# Fitting a helical minibinder to Cas2

A loop phenylalanine sits at the edge of a largely hydrophobic patch of β-sheet on the target, the archaeal CRISPR-associated endoribonuclease Cas2. A 90-residue minibinder lays its second helix across that sheet, while its third helix meets the phenylalanine.

Target sequence: GSHMYVIVVYDVNVERVNRVHKLLKTYLFWRQNSVFEGELSKAQLYELEMRLKRIVKEDDSVLIYIFPGKNFDLHVVGRDKSPVEMII

Starting binder: MKDPPEEYLRFRDRLFEAGNKYGNIRILGAGVFFRRLISLGDEVTPEEMYEYMEYFREVIEANMRDKPEYEELMELNRMVLERVRRKMAQ

Co-folded model of the target and the binder:
């Protein structure tokens, strides 16, 4: 199977942030702040998402961008902190 | 991408600055995403880039509308999009 390029950006509660950081380091490369990226297989991405779901709670937000494709895919783990929902 | 246009580099930098300033992961993510698109260069078709630039506009509108950086980010987005449109016409 083909590999895909994945970018993860997260905003996770201090109580869980070290666990998320440690998990992401096993799959991806840390770039800065709360940003990881690198190549993953479909199986690795699935595993990573499942493991993130076990850590992440409703007050956390993890954005996973998946490249390249015709259109990018965006997976959100935890809360989608879109200001549109906060701006009526 | 060899010698990215100045507006591409400026858009990238302003997205990072705004994302970091406000701790806004949607804006920071847009910056990282756009940085990746620059690095991919011609591997991204003008049509794909058009769609990505429309997505970035939506992210900026949703996250920066009430911030002083809003107008500059929107203008840079428009400048990049205009260059993309010209490439689509070729």

Every structure here, like every gain, loss or tie, is computed rather than measured. Each step alters the current lead, the best design so far, and is compared with it.

## Helix 2 along the sheet

Were the binder to carry R36V, how would it fare against the starting design? It is predicted to fare far worse. Binder Arg36, on helix 2, rests against target Tyr5, and with valine there the binder has no reliable placement. A short, branched side chain may be unable to reach the ring.

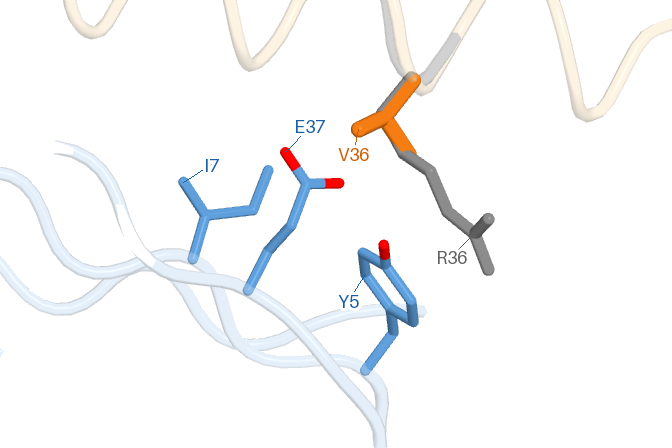
R36V is overlaid on the earlier pose, with the old side chain gray, the new one orange, and target Tyr5, Ile7 and Glu37 blue. The close-ups each come from a single predicted structure, whose polar contacts are dashed; the text follows the consensus of the predictions, so the two can differ.

Does R36I+Y52I improve affinity? No, predicted affinity drops steeply. The pair replaces both the arginine on target Tyr5 and a helix 3 tyrosine on target Phe72, and no convincing complex emerges. Isoleucine offers neither arginine's reach nor tyrosine's flat face, but this step cannot divide the blame.

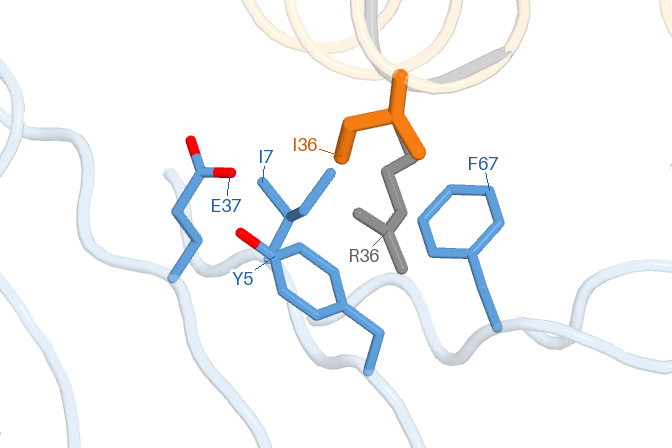
R36I is overlaid on the earlier pose near target Tyr5, Ile7, Glu37 and Phe67.

Is it true that the I25W variant binds less tightly than the current lead? Yes, it is expected to bind far less tightly. Binder Ile25 nestles among target Val9, Asp11, Ser61 and Leu63. The tryptophan variant cannot be placed with confidence, which suggests that its double ring is too large for that space.

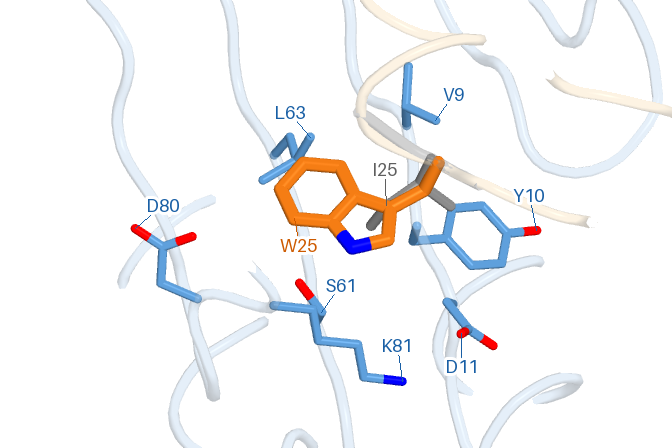
I25W is superimposed on the earlier pose among target Val9, Asp11, Ser61 and Leu63.

Would R26E be a gain or a loss for binding? A large predicted loss. Binder Arg26 lies against target Leu63 and forms a salt bridge with target Asp80, whereas the variant finds no dependable pose. Glutamate would put one negative charge near another, so repulsion is a plausible cause. The starting design remains the current lead.

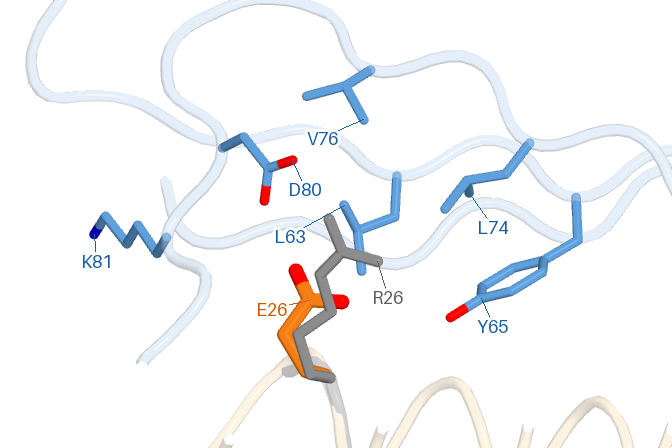
R26E is superimposed on the earlier pose beside target Leu63, Asp80 and Lys81.

## The rim of helix 3

Is it true that E58R would favor binding? Yes, binding is predicted to improve, and the variant becomes the current lead. Neither glutamate nor arginine at this helix 3 position keeps a steady hold on the target. Elsewhere, binder Phe16 comes to rest on target Gln32, but the contacts do not clearly explain the gain.

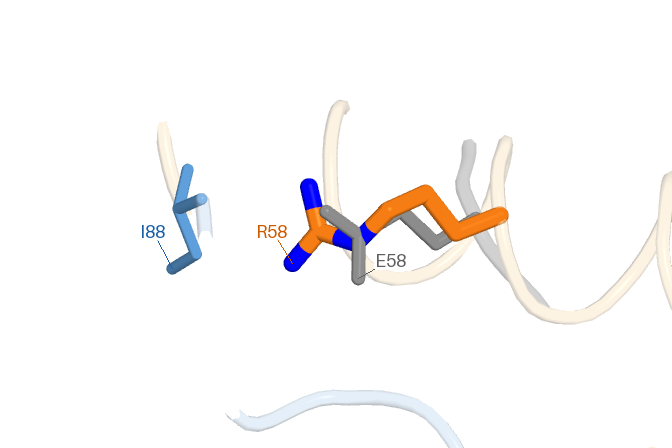
E58R is shown with target Ile88.

## The hydrophobic face of helix 2

How would a binder carrying F33I fare? Far better, by prediction, and the change is kept. Binder Phe33 touches target Tyr65, Phe67 and Phe72, and isoleucine meets the same rings. Since the partners are unchanged, the gain may come from fit, with a compact aliphatic side chain settling into this aromatic cluster more easily than another ring.

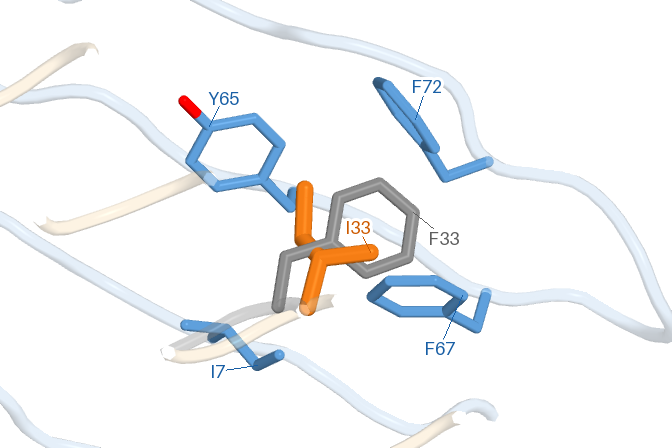
F33I appears beside target Ile7, Tyr65, Phe67 and Phe72.

Does V32A improve affinity? Yes, computed affinity rises, and this change is also carried forward. Binder Val32 contacts target Ile7 and Val35, while alanine keeps only Ile7. Binder Arg35 now leans on target Arg31 and hydrogen-bonds to target Gln32, although binder Asn20 loses its bond to that glutamine and binder Tyr52 leaves target Met86. The smaller side chain perhaps lets the helix sit more comfortably on the sheet.

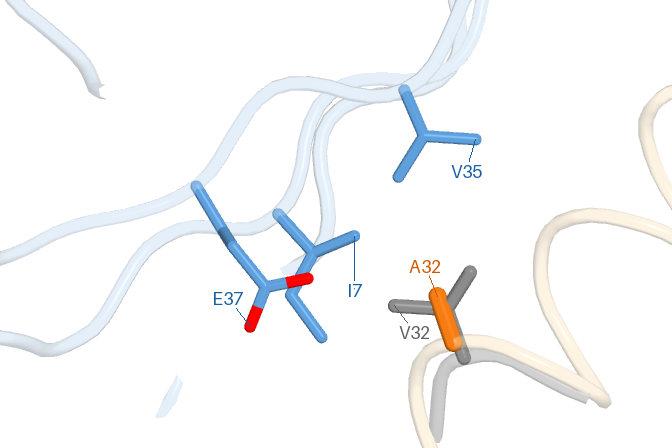
V32A is shown with target Ile7, Val35 and Glu37.

Is it true that the L28W variant binds less tightly? Yes, far less tightly in the prediction. Binder Leu28 only grazes target Val9 and Ser34, while tryptophan presses on target Asn33 and Val35. Meanwhile target Ile7 loses binder Ala32 and meets binder Arg36 instead, suggesting that the bulky ring shifts the helix.

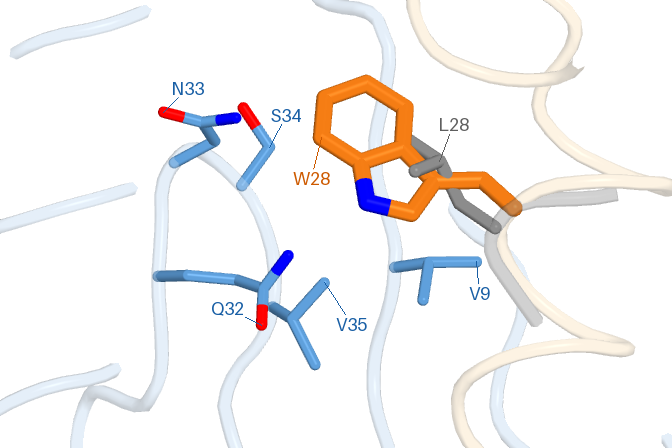
L28W appears among target Val9, Asn33, Ser34 and Val35.

Would L28F be a gain or a loss? A predicted loss, though milder than with tryptophan. Phenylalanine reaches target Val9, Gln32 and Val35, yet target Ile7 again trades binder Ala32 for Arg36. Both rings seem to buy local contact at the expense of the helix's seating, and leucine stays.

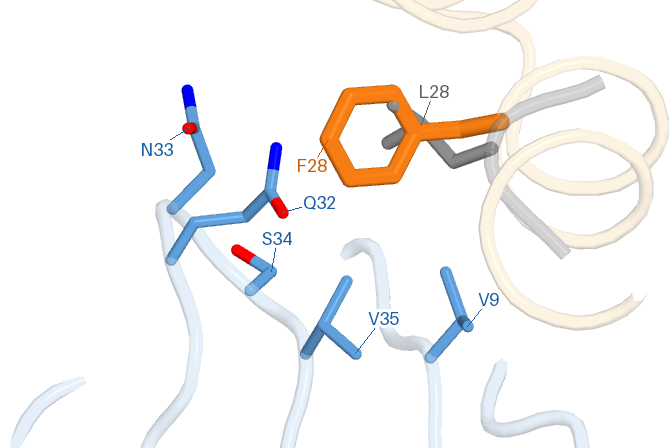
L28F appears among target Val9, Gln32 and Val35.

## Beside the target's C-terminal tail

Is it true that R26V would favor binding? No, predicted binding is about the same. In the current lead, binder Arg26 touches target Leu63, Ser82, Pro83 and Val84, pairs with Asp80 and hydrogen-bonds to the Ser82 backbone. Valine touches only target Lys81, and binder Asn63 loses its bond to Ser82. New contacts from binder Tyr52 to target Met86 and binder Tyr55 to target Glu85 may compensate. The change is not kept.

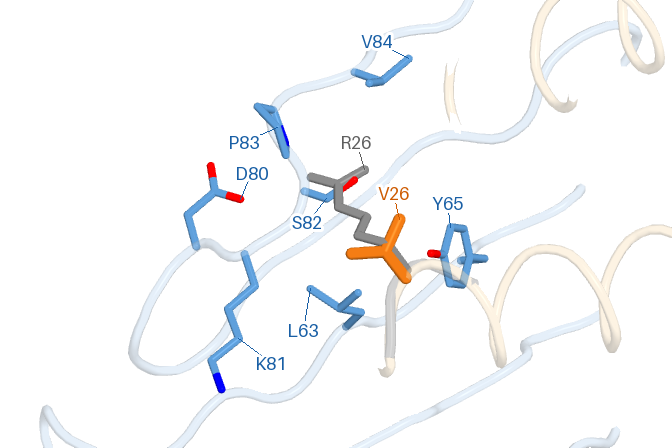
R26V is shown with target Leu63, Asp80, Lys81 and Ser82.

Were the binder to carry R26M, how would it fare? It is expected to be on par with the current lead, so arginine stays. Methionine rests on target Ser82, binder Asn63 again loses its hydrogen bond, and binder Tyr52 regains target Met86. With both neutral replacements tolerated, the salt bridge looks dispensable here. Glutamate's loss, though seen in an earlier design, more likely reflects its negative charge.

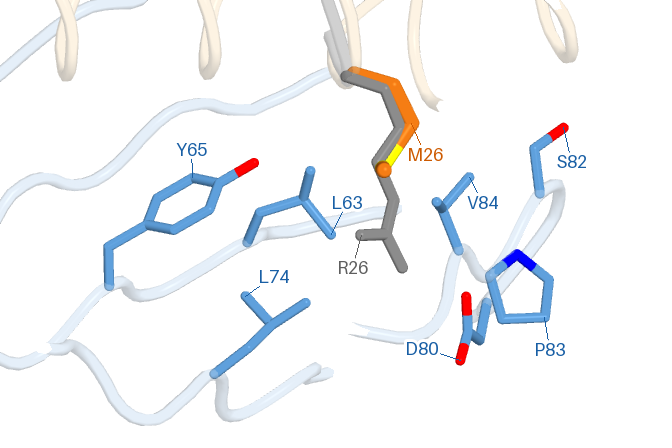
R26M is shown with target Leu63, Asp80, Ser82 and Pro83.

## Charged edges of the sheet

Does G23N+R35E improve affinity? Yes, modelled affinity improves, and both changes join the current lead. Binder Gly23, in a loop, scarcely reaches target Asp11, whereas asparagine hydrogen-bonds to it. Binder Arg35 pairs with target Glu37 but lies near the like-charged target Arg31. Glutamate reverses this, bridging to Arg31 while lying near Glu37. The hydrogen bond to target Gln32 passes from binder position 35 back to Asn20, and binder Leu28 gains target Val35. Neither change is tested alone, so neither can claim the credit.

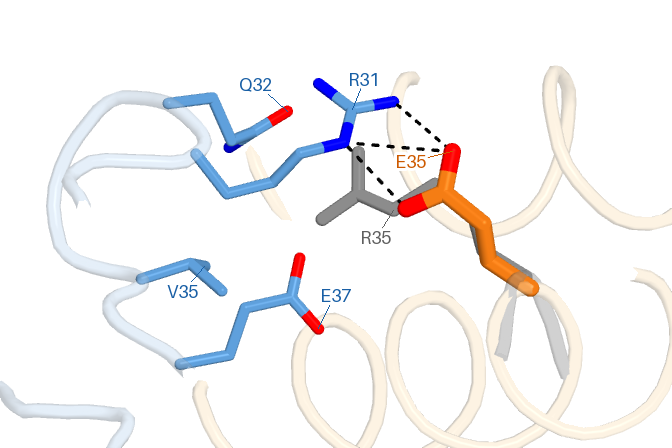
R35E appears beside target Arg31, Gln32, Val35 and Glu37.

Is it true that the R36E variant binds less tightly? Yes, the predicted drop is large. With glutamate replacing the arginine that lies on target Tyr5, the binder's placement becomes uncertain. Repulsion from target Glu37 may contribute, but neutral valine also fares badly, so arginine's length or positive charge probably matters in itself.

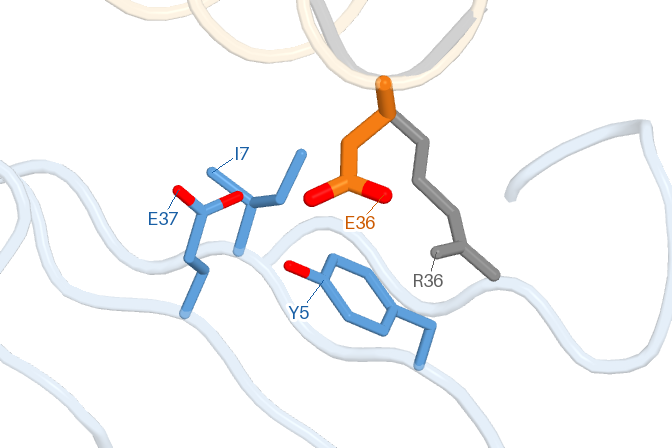
R36E is overlaid on the earlier pose near target Tyr5, Ile7 and Glu37.

## Helix 3 and the target's loops

Would Y55I be a gain or a loss? A computed loss. Binder Tyr55 spans target Phe72 and Met86, while isoleucine gives up both and touches target Ile88. The broad ring appears better suited to linking the phenylalanine's loop with the tail, and it is retained.

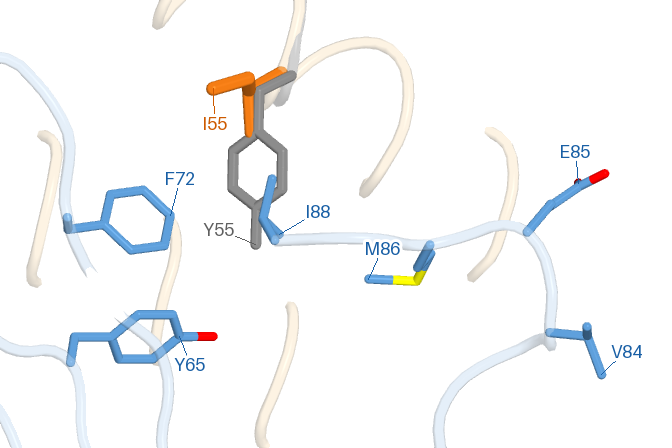
Y55I is shown with target Phe72, Met86 and Ile88.

Is it true that R58E would favor binding? No, predicted binding is roughly unchanged, and the current lead stands. Binder Arg58 only brushes the target's tail from Val84 to Ile87, while the restored glutamate lies against target Met86. Arginine's earlier advantage is not evident here, so it may depend on the rest of the design.

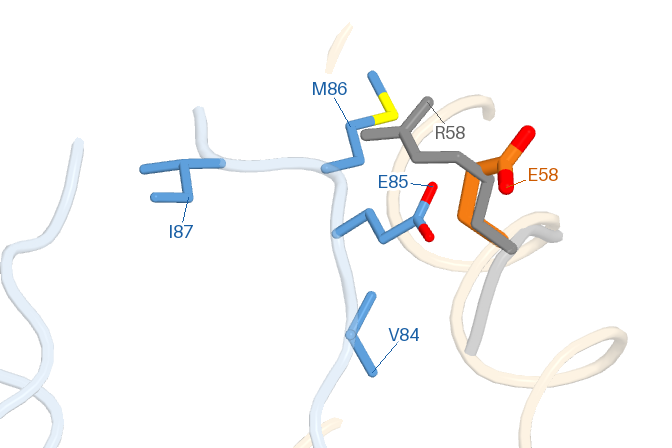
R58E appears beside target Val84, Glu85, Met86 and Ile87.

## The middle of the sheet

How would a binder carrying G29M fare? Worse, by prediction. Binder Gly29, on helix 2, makes only faint contact with target Val9 and Tyr65. Methionine reaches across target Ile7 to Val9 and Leu63 to Tyr65. Binder Leu28 gains target Val9, and binder Tyr52 gains target Phe67 and a hydrogen bond to Tyr65. However, binder Ile33 leaves target Phe72, and target Lys70 loses both its contact with binder Glu48 and its backbone bond to binder Tyr52. The added bulk may lever the binder off that loop, and glycine stays.

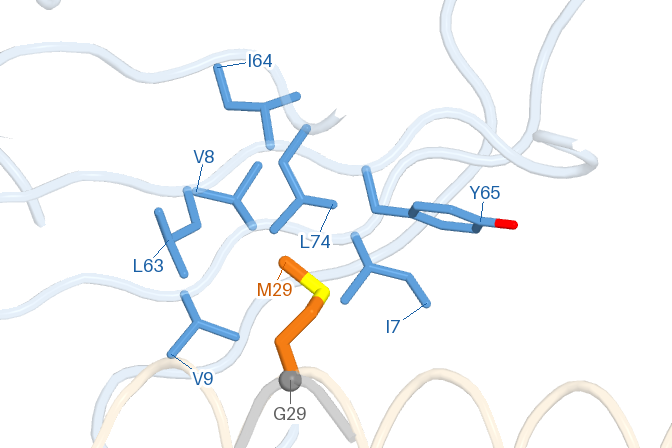
G29M appears among target Ile7, Val9, Leu63 and Tyr65.

## The whole interface

The best design overall carries G23N+V32A+F33I+R35E+E58R. It ranks far above the start, and its interface is predicted with confidence.

Final binder: MKDPPEEYLRFRDRLFEAGNKYNNIRILGAGAIFERLISLGDEVTPEEMYEYMEYFRRVIEANMRDKPEYEELMELNRMVLERVRRKMAQ

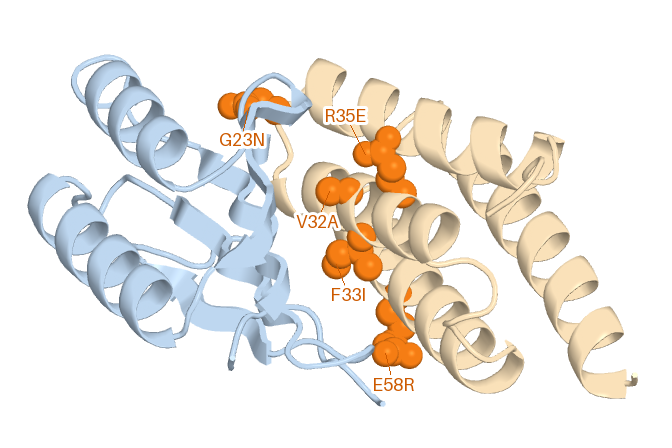
The final complex shows the target in pale blue and the binder in pale orange, with side chains that differ from the start as orange spheres.

What does this target want from a binder? The predictions favor a low, aliphatic face on helix 2: Ile25 against target Val9 and Leu63, Leu28 on target Val35, a bare Gly29, Ala32 over target Ile7, and Ile33 in the aromatic cluster. The bulkier residues compared at these positions all fare worse, even when they add contacts.

Around that core, the predictions favor the long binder Arg36 on target Tyr5 and the aromatic binder Tyr55 across target Phe72 and Met86. Binder Asn23 and Glu35, facing target Asp11 and Arg31, are favored as a pair. In the later designs, binder position 26 accepts arginine, valine or methionine, and position 58 accepts either charge. The predicted choices to avoid on the binder are extra bulk against the sheet, glutamate at 26, valine or glutamate at 36, and isoleucine in place of the ring at 55.